Side-chain recognition between a minibinder and a bacterial glyoxalase-family protein

The target was a bacterial protein containing a glyoxalase/fosfomycin resistance/dioxygenase domain. Its binding site lay mostly on β-strands, where valine and phenylalanine side chains formed a nonpolar surface bordered by acidic residues.

Target sequence: MIIPNLLVTDIEKSLSFYRDILGMELVVLVSPQKDVSFEGNGAGAAFATLEWKNQNNKNNEAQSGGQIMLQTAQSLADELPIYSSENSPTPSGTIYFRGLSPEIILNKVPQNIIVKGPLQQWYGMNELYLRDPDGYIICVGIPIGNAPQ

Starting binder, 93 residues: GFEITVPDPRDPRRRLRVRLRRIDGGVRVTLEFFYEDDPEPSMRVTVLIRNPHETVVESLKDAARRLSYVQAPHVAEARYALLAAIEAFERLQ

Co-folded model of the target and the binder:
């Protein structure tokens, strides 16, 4: 399992995207003072973990569909001094969330964060590309079912 | 509210303080590691219990289980605090 750790400017803003729009579940919040909590809006947080369940997993939740970590520049620099506490996110790639249908979230998505779609791609995916609060490009996609192999 | 303090088995100079406080919509459980000669806690864990049918021990166990899948050093200390509090409450019965 691979868990990306994203540098973010404001965890509260990130939660409004990943939890409130994409429907990920908040696992944990950590403050700069090492206060640990399991709910909240992320205001003042230094670190967060979120998780989503694979929609094709009809049974148990032991098989998470994935996790993502969010971390402020100060918190990241405290753990890895090669980084600066004054760094800003500089996204240069995309993160693809497979198994989340664009139609399920579309009515919650502000128009101004849609980069592309919703659309059916020639390779058999129904996709929606979104911009998160820090400029990371996030694709949500699900197989069309009759897509060319 | 309710409060207990137990020794930290790993460090004899450190104690774990567990506090319960009624709040709007439930109970707040606060776990704090502190040294006897320092009034400021070295770490704090907060669990909010909003389900009136869930016991404190059940809520702490759920929080500890959720943290078992998180790979971060500061989270491991929080999980240790949760486990220590669970043990303390189970002894009180």
């Amino acid at each position: 399992m691979i868990i990306p750790n994203l540098l973010v400017t404001d965890i509260e803003k990130s939660l409004s995207f990943y939890r409130d729009i994409l429907g990920m579940e908040l696992v944990v919040l950590v403050s700069p003072q090492k206060d640990v909590s399991f709910e909240g809006n992320g205001a003042g947080a230094a670190f967060a973990t979120l998780e989503w369940k694979n929609q094709n997993n009809k049974n148990n939740e032991a098989q998470s569909g994935g996790q993502i970590m969010l971390q402020t520049a100060q918190s990241l620099a405290d753990e890895l001094p090669i980084y600066s506490s004054e760094n800003s996110p500089t996204p240069s790639g995309t993160i693809y969330f497979r198994g989340l249908s664009p139609e399920i979230i579309l009515n919650k998505v502000p128009q101004n964060i849609i980069v592309k779609g919703p659309l059916q791609q020639w390779y058999g995916m129904n996709e929606l590309y979104l911009r998160d609060p820090d400029g990371y490009i996030i694709c949500v996609g699900i197989p069309i079912g009759n897509a060319p192999q | 509210g309710f409060e207990i303090t137990v020794p930290d088995p790993r460090d004899p100079r450190r104690r774990l303080r567990v506090r319960l406080r009624r709040i709007d919509g439930g109970v707040r459980v606060t776990l704090e590691f502190f040294y006897e000669d320092d009034p400021e806690p070295s770490m704090r864990v907060t669990v909010l219990i909003r389900n009136p049918h869930e016991t404190v021990v059940e809520s702490l166990k759920d929080a500890a289980r959720r943290l078992s899948y998180v790979q971060a050093p500061h989270v491991a200390e929080a999980r240790y605090a949760l486990l220590a509090a669970i043990e303390a409450f189970e002894r009180l019965q």

At the start, the binder's fourth strand made backbone hydrogen bonds with target Val36, while side chains from that strand and the first helix gathered around target Phe38. All structures and binding outcomes here were predicted by computation, not measured.

1. The first trial combined R44G, R50G and A78V. Binder Arg44 and Arg50 had formed salt bridges with target Asp35 and Glu39, respectively, and binder Ala78 had rested against target Val36. The variant's predicted binding was far weaker than that of the starting design, and it could not be placed reliably on the target. Lost charge pairs, a more flexible backbone or crowding by valine could each have contributed.

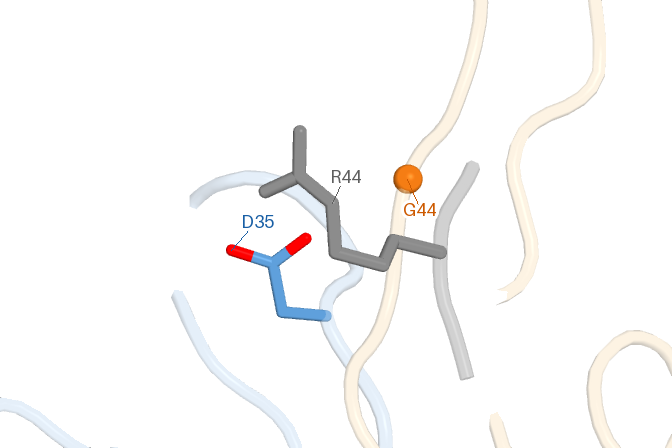
R44G near target Asp35, with the variant laid onto the earlier pose, the old side chain in gray, the new in orange and the target in blue. Each close-up shows one of several predicted models, with close polar atoms joined by dashes; a bond that most other predictions lack is treated as absent in the text.

2. A63Y, R66A and L67Y altered the first helix. All three original residues had touched target Phe38; binder Arg66 had also hydrogen-bonded to the backbone of target Leu26, and binder Leu67 had met target Val28. As a result of these replacements, much predicted affinity was lost. No dependable binding mode emerged, perhaps because two large rings were hard to accommodate or because the arginine's contacts were missed.

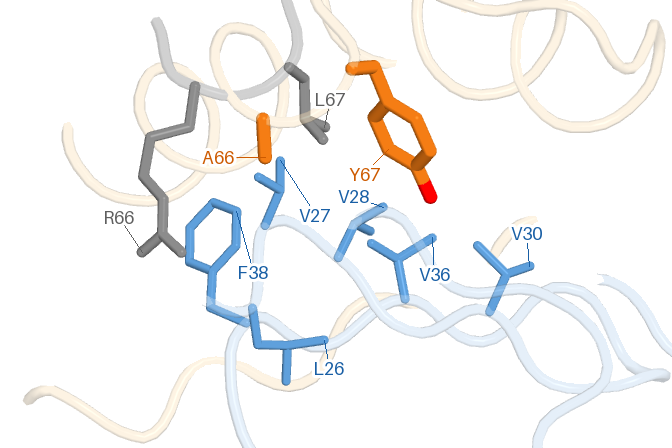
L67Y and R66A beside target Leu26, Val28 and Phe38.

3. R44M alone replaced the strand arginine that paired with target Asp35 and bonded to the backbone of target Val36. The replacement was predicted to disfavor complex formation relative to the starting design. The variant's placement was uncertain. Methionine can make the same backbone bonds, so the result suggested that a polar, positive side chain better suited this acidic neighborhood.

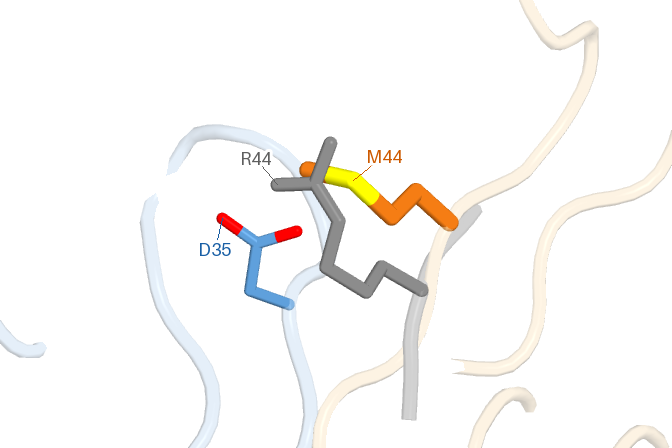
R44M, superimposed on the earlier pose, near target Asp35.

4. T46D was paired with P73R. Binder Thr46 had shared a backbone hydrogen bond with target Val36, while binder Pro73, in the second helix, had only grazed target Glu79. With the starting design as the baseline, the pair sharply lowered computed affinity, leaving no trustworthy geometry to inspect. Aspartate forms strands poorly and may have disturbed the pairing, although its effect was not isolated.

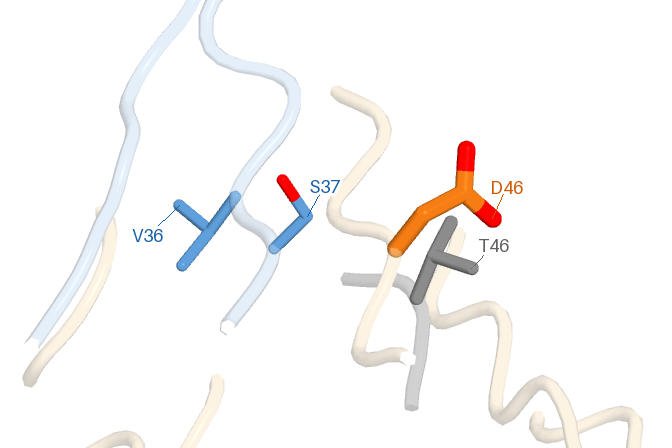
T46D, laid onto the earlier pose, with target Val36 and Ser37.

5. L67Y was tried alone, at the helix position that lay against target Val28 and Phe38. The change seemed to hurt predicted binding, and the starting sequence remained the best design so far. The new contacts could not be assigned with confidence, but a rigid ring with a polar tip plausibly fitted this nonpolar patch less well than leucine.

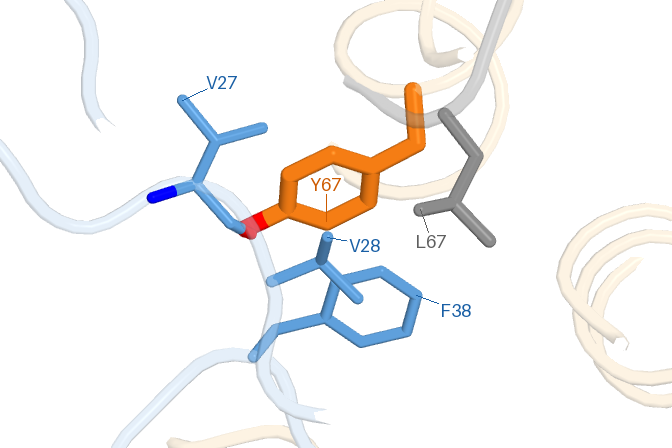
L67Y with target Val27, Val28 and Phe38.

6. A63H and A72H enlarged two alanines, one in the first helix against target Phe38 and one in the following loop against target Phe47. The variant's modelled binding was stronger than that of the starting design, and both replacements were carried forward. Each histidine retained its phenylalanine partner, and binder His72 added a hydrogen bond to target Glu79. Elsewhere, binder Val70 reached target Thr49, while binder Arg44 lost its packing against target Asp35 but kept the salt bridge. Either ring may have helped by covering more surface than a methyl group could.

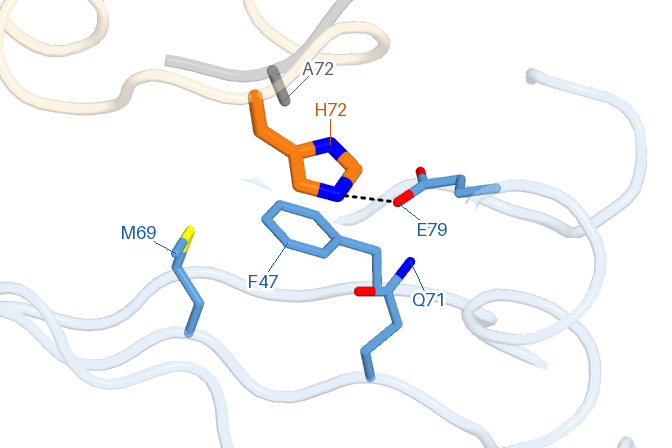
A72H among target Phe47, Met69, Gln71 and Glu79.

7. R44K came with R65H. Binder Arg44 had bonded to the backbones of target Lys34 and Val36 and paired with target Asp35; binder Arg65 had no lasting partner on the target. Predicted affinity was essentially neither gained nor lost, and the replacements were not kept. Binder Lys44 preserved the backbone bonds without the salt bridge, and binder His72 gained a hydrogen bond to target Gln71. The bridge itself may have been dispensable while a positive charge remained nearby.

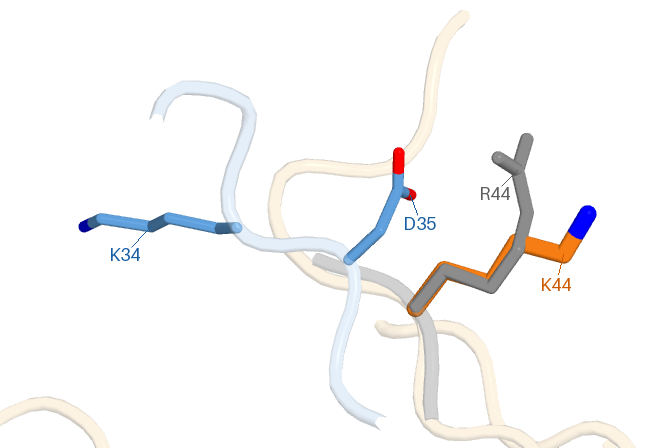
R44K beside target Lys34 and Asp35.

8. V70I added one carbon to a loop residue that touched target Phe47 and Thr49. The replacement was predicted to favor complex formation and became part of the best design so far. Isoleucine had the same partners as valine, so no new contact explained the gain; it may simply have filled the space more completely.

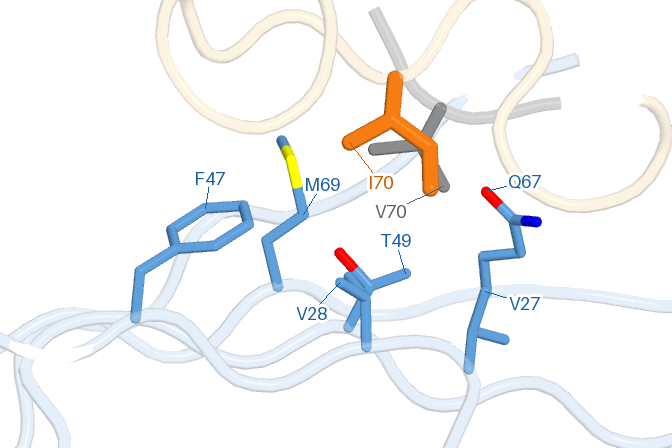
V70I with target Val28, Phe47, Thr49 and Met69.

9. H63F, H72T and P73H changed residues that had rested on target Phe38, Phe47 and Glu79, respectively. Against the best design so far, they lowered computed affinity. Binder Phe63 and Thr72 kept their aromatic partners, but His73 only brushed target Glu79. Binder Arg66 lost salt bridges it had by then formed with target Glu25 and Glu51, and binder Ile70 parted from target Phe47. These losses suggested a shift of the helix and loop, attributable to no single replacement.

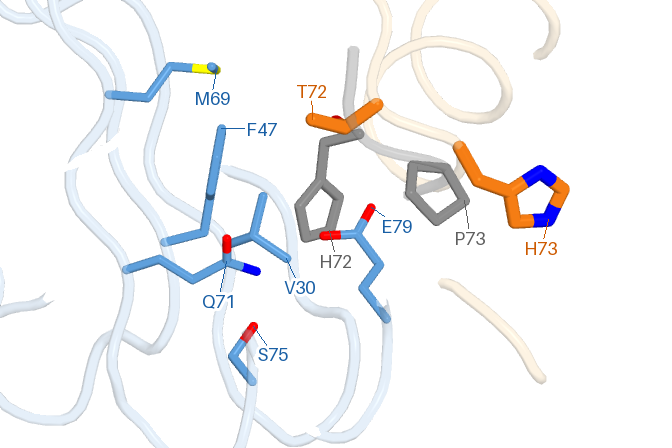
H72T and P73H near target Val30, Phe47, Ser75 and Glu79.

10. R50Y and Q71P altered two loops. Binder Arg50 had paired with target Glu39, whereas binder Gln71 had made no persistent contact. The change seemed to help predicted binding, and both replacements were retained. Binder Tyr50 found no steady partner, but Pro71 settled against target Met69, and binder Arg44 regained a backbone bond to target Lys34. Proline may have added nonpolar contact and stiffened its loop, though it was not tested alone.

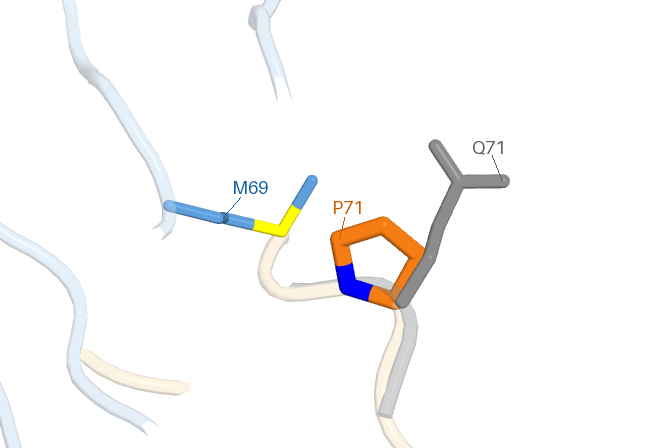
Q71P next to target Met69.

11. L48F, H63Y and L67Q were introduced together. Binder Leu48 had lain against target Glu39, His63 against target Phe38, and Leu67 against target Val28 and Phe38. Predicted binding was far weaker than that of the best design so far. The new rings kept the old partners, while binder Gln67 traded contact with target Val28 for a hydrogen bond to the backbone of target Val27. Contacts appeared elsewhere with target Val30 and Phe38, but others with target Lys34, Val36 and Glu79 disappeared. A polar amide on the nonpolar patch was one plausible cause.

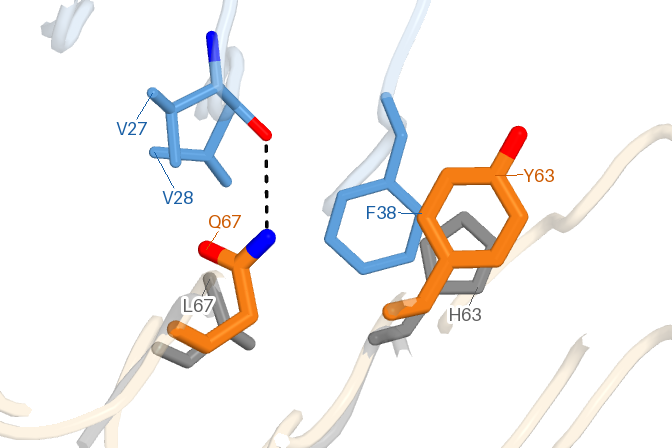
L67Q and H63Y with target Val27, Val28 and Phe38.

12. L67E alone replaced the leucine spanning target Val28 and Phe38. As a result, a great deal of predicted affinity was lost. Glutamate kept only the contact with target Phe38. Although binder His72 reached target Val30, interactions with target Lys34, Glu51 and Glu79 were lost. Partly burying a charge against hydrophobic side chains, in an already acidic site, was probably costly.

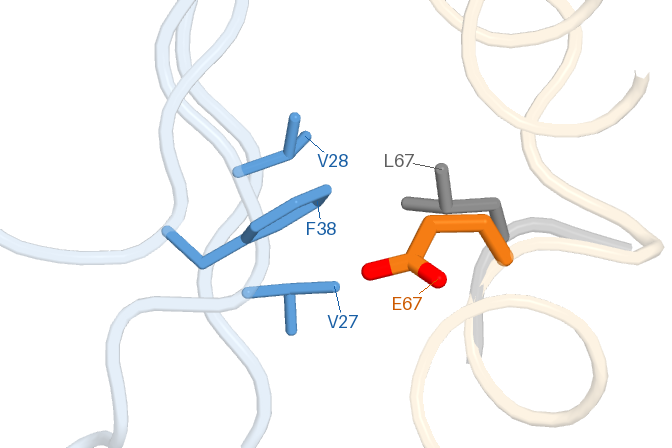
L67E beside target Val27, Val28 and Phe38.

13. M43L, Y50R and P73Q were combined. Binder Met43 had skimmed target Lys34, Tyr50 had lacked a steady partner, and Pro73 had leaned on target Glu79. The set was predicted to favor complex formation and was carried forward. The restored Arg50 again paired with target Glu39, while binder Leu43 lightly touched target Lys34 and Val36, and binder Gln73 grazed target Glu79. The salt bridge offered the most visible explanation, but the three effects were not separated.

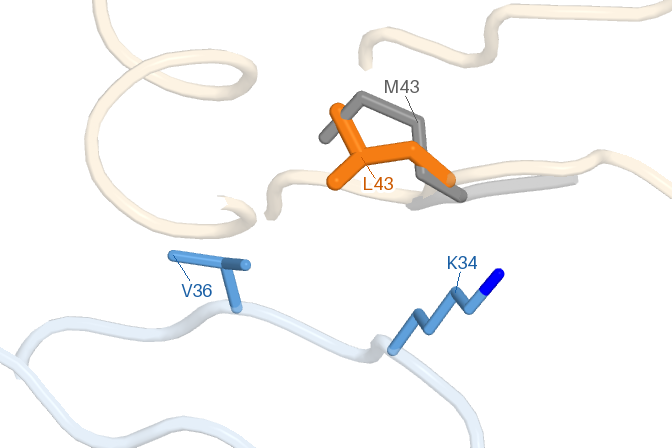
M43L near target Lys34 and Val36.

14. V45E, L67F and A78L changed the nonpolar center of the interface. Binder Val45 had contacted target Val36 and Phe38, Leu67 target Val28 and Phe38, and Ala78 target Val36. With the best design so far as the baseline, computed affinity fell steeply, and no reliable arrangement of the complex was found. A buried carboxylate, crowding by the larger side chains, or both could have been responsible.

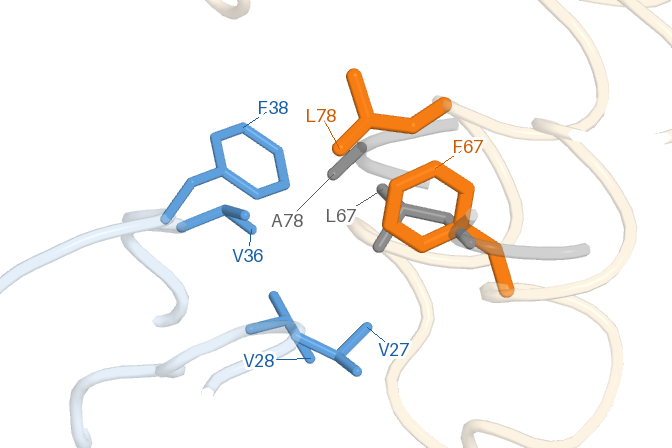
L67F and A78L with target Val28, Val36 and Phe38.

15. L48I exchanged the strand leucine lying against target Glu39 for its isomer. The change seemed to do essentially nothing to predicted binding and was not kept. Isoleucine made the same contact, suggesting that the position of the branch mattered little here.

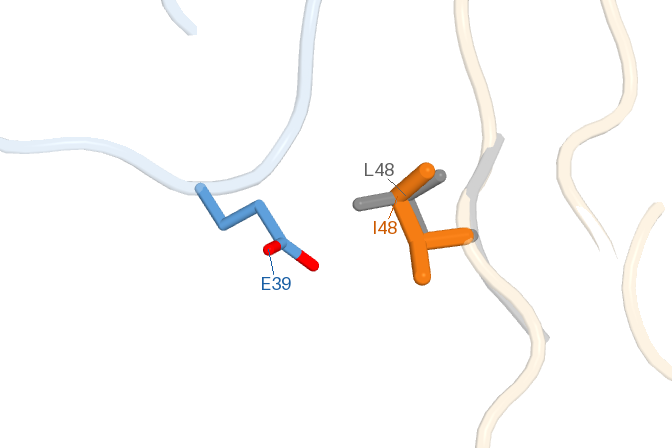
L48I beside target Glu39.

The best design overall came from trial 13. It carried M43L, A63H, V70I, Q71P, A72H and P73Q, had a confidently modelled interface, and was predicted to bind far better than the starting design.

Final sequence: GFEITVPDPRDPRRRLRVRLRRIDGGVRVTLEFFYEDDPEPSLRVTVLIRNPHETVVESLKDHARRLSYIPHQHVAEARYALLAAIEAFERLQ

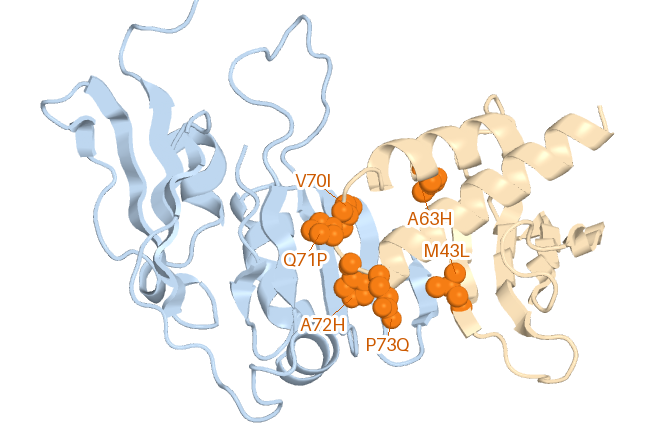
The final complex, with the target in pale blue, the binder in pale orange and the side chains that differ from the start as orange spheres.

The predictions favored a binder that combined strand pairing with closely fitted nonpolar packing. Binder positions 44 and 46 supplied backbone bonds to the target strand carrying Lys34 and Val36. Binder Val45, Val47, Leu67, Val75 and Ala78 covered target Val28, Val36 and Phe38 with small or medium aliphatic groups. Isoleucine was preferred to valine at binder position 70, and histidines at 63 and 72 were favored as a pair against the target's two phenylalanines. Proline at 71, against target Met69, was supported only in combination. Around this center, binder Arg44, Arg50 and Arg66 met the target's acidic residues, although not every salt bridge appeared essential.

The clearest replacements to avoid were glutamate or tyrosine at binder position 67 and methionine at 44, each predicted to weaken binding on its own. Glycine or acidic residues in the pairing strand, tyrosine or phenylalanine at 63, and larger residues at 78 appeared only in unfavorable combinations, so their individual costs remained uncertain. Every variant that gave up binder Leu67 was predicted to bind less well.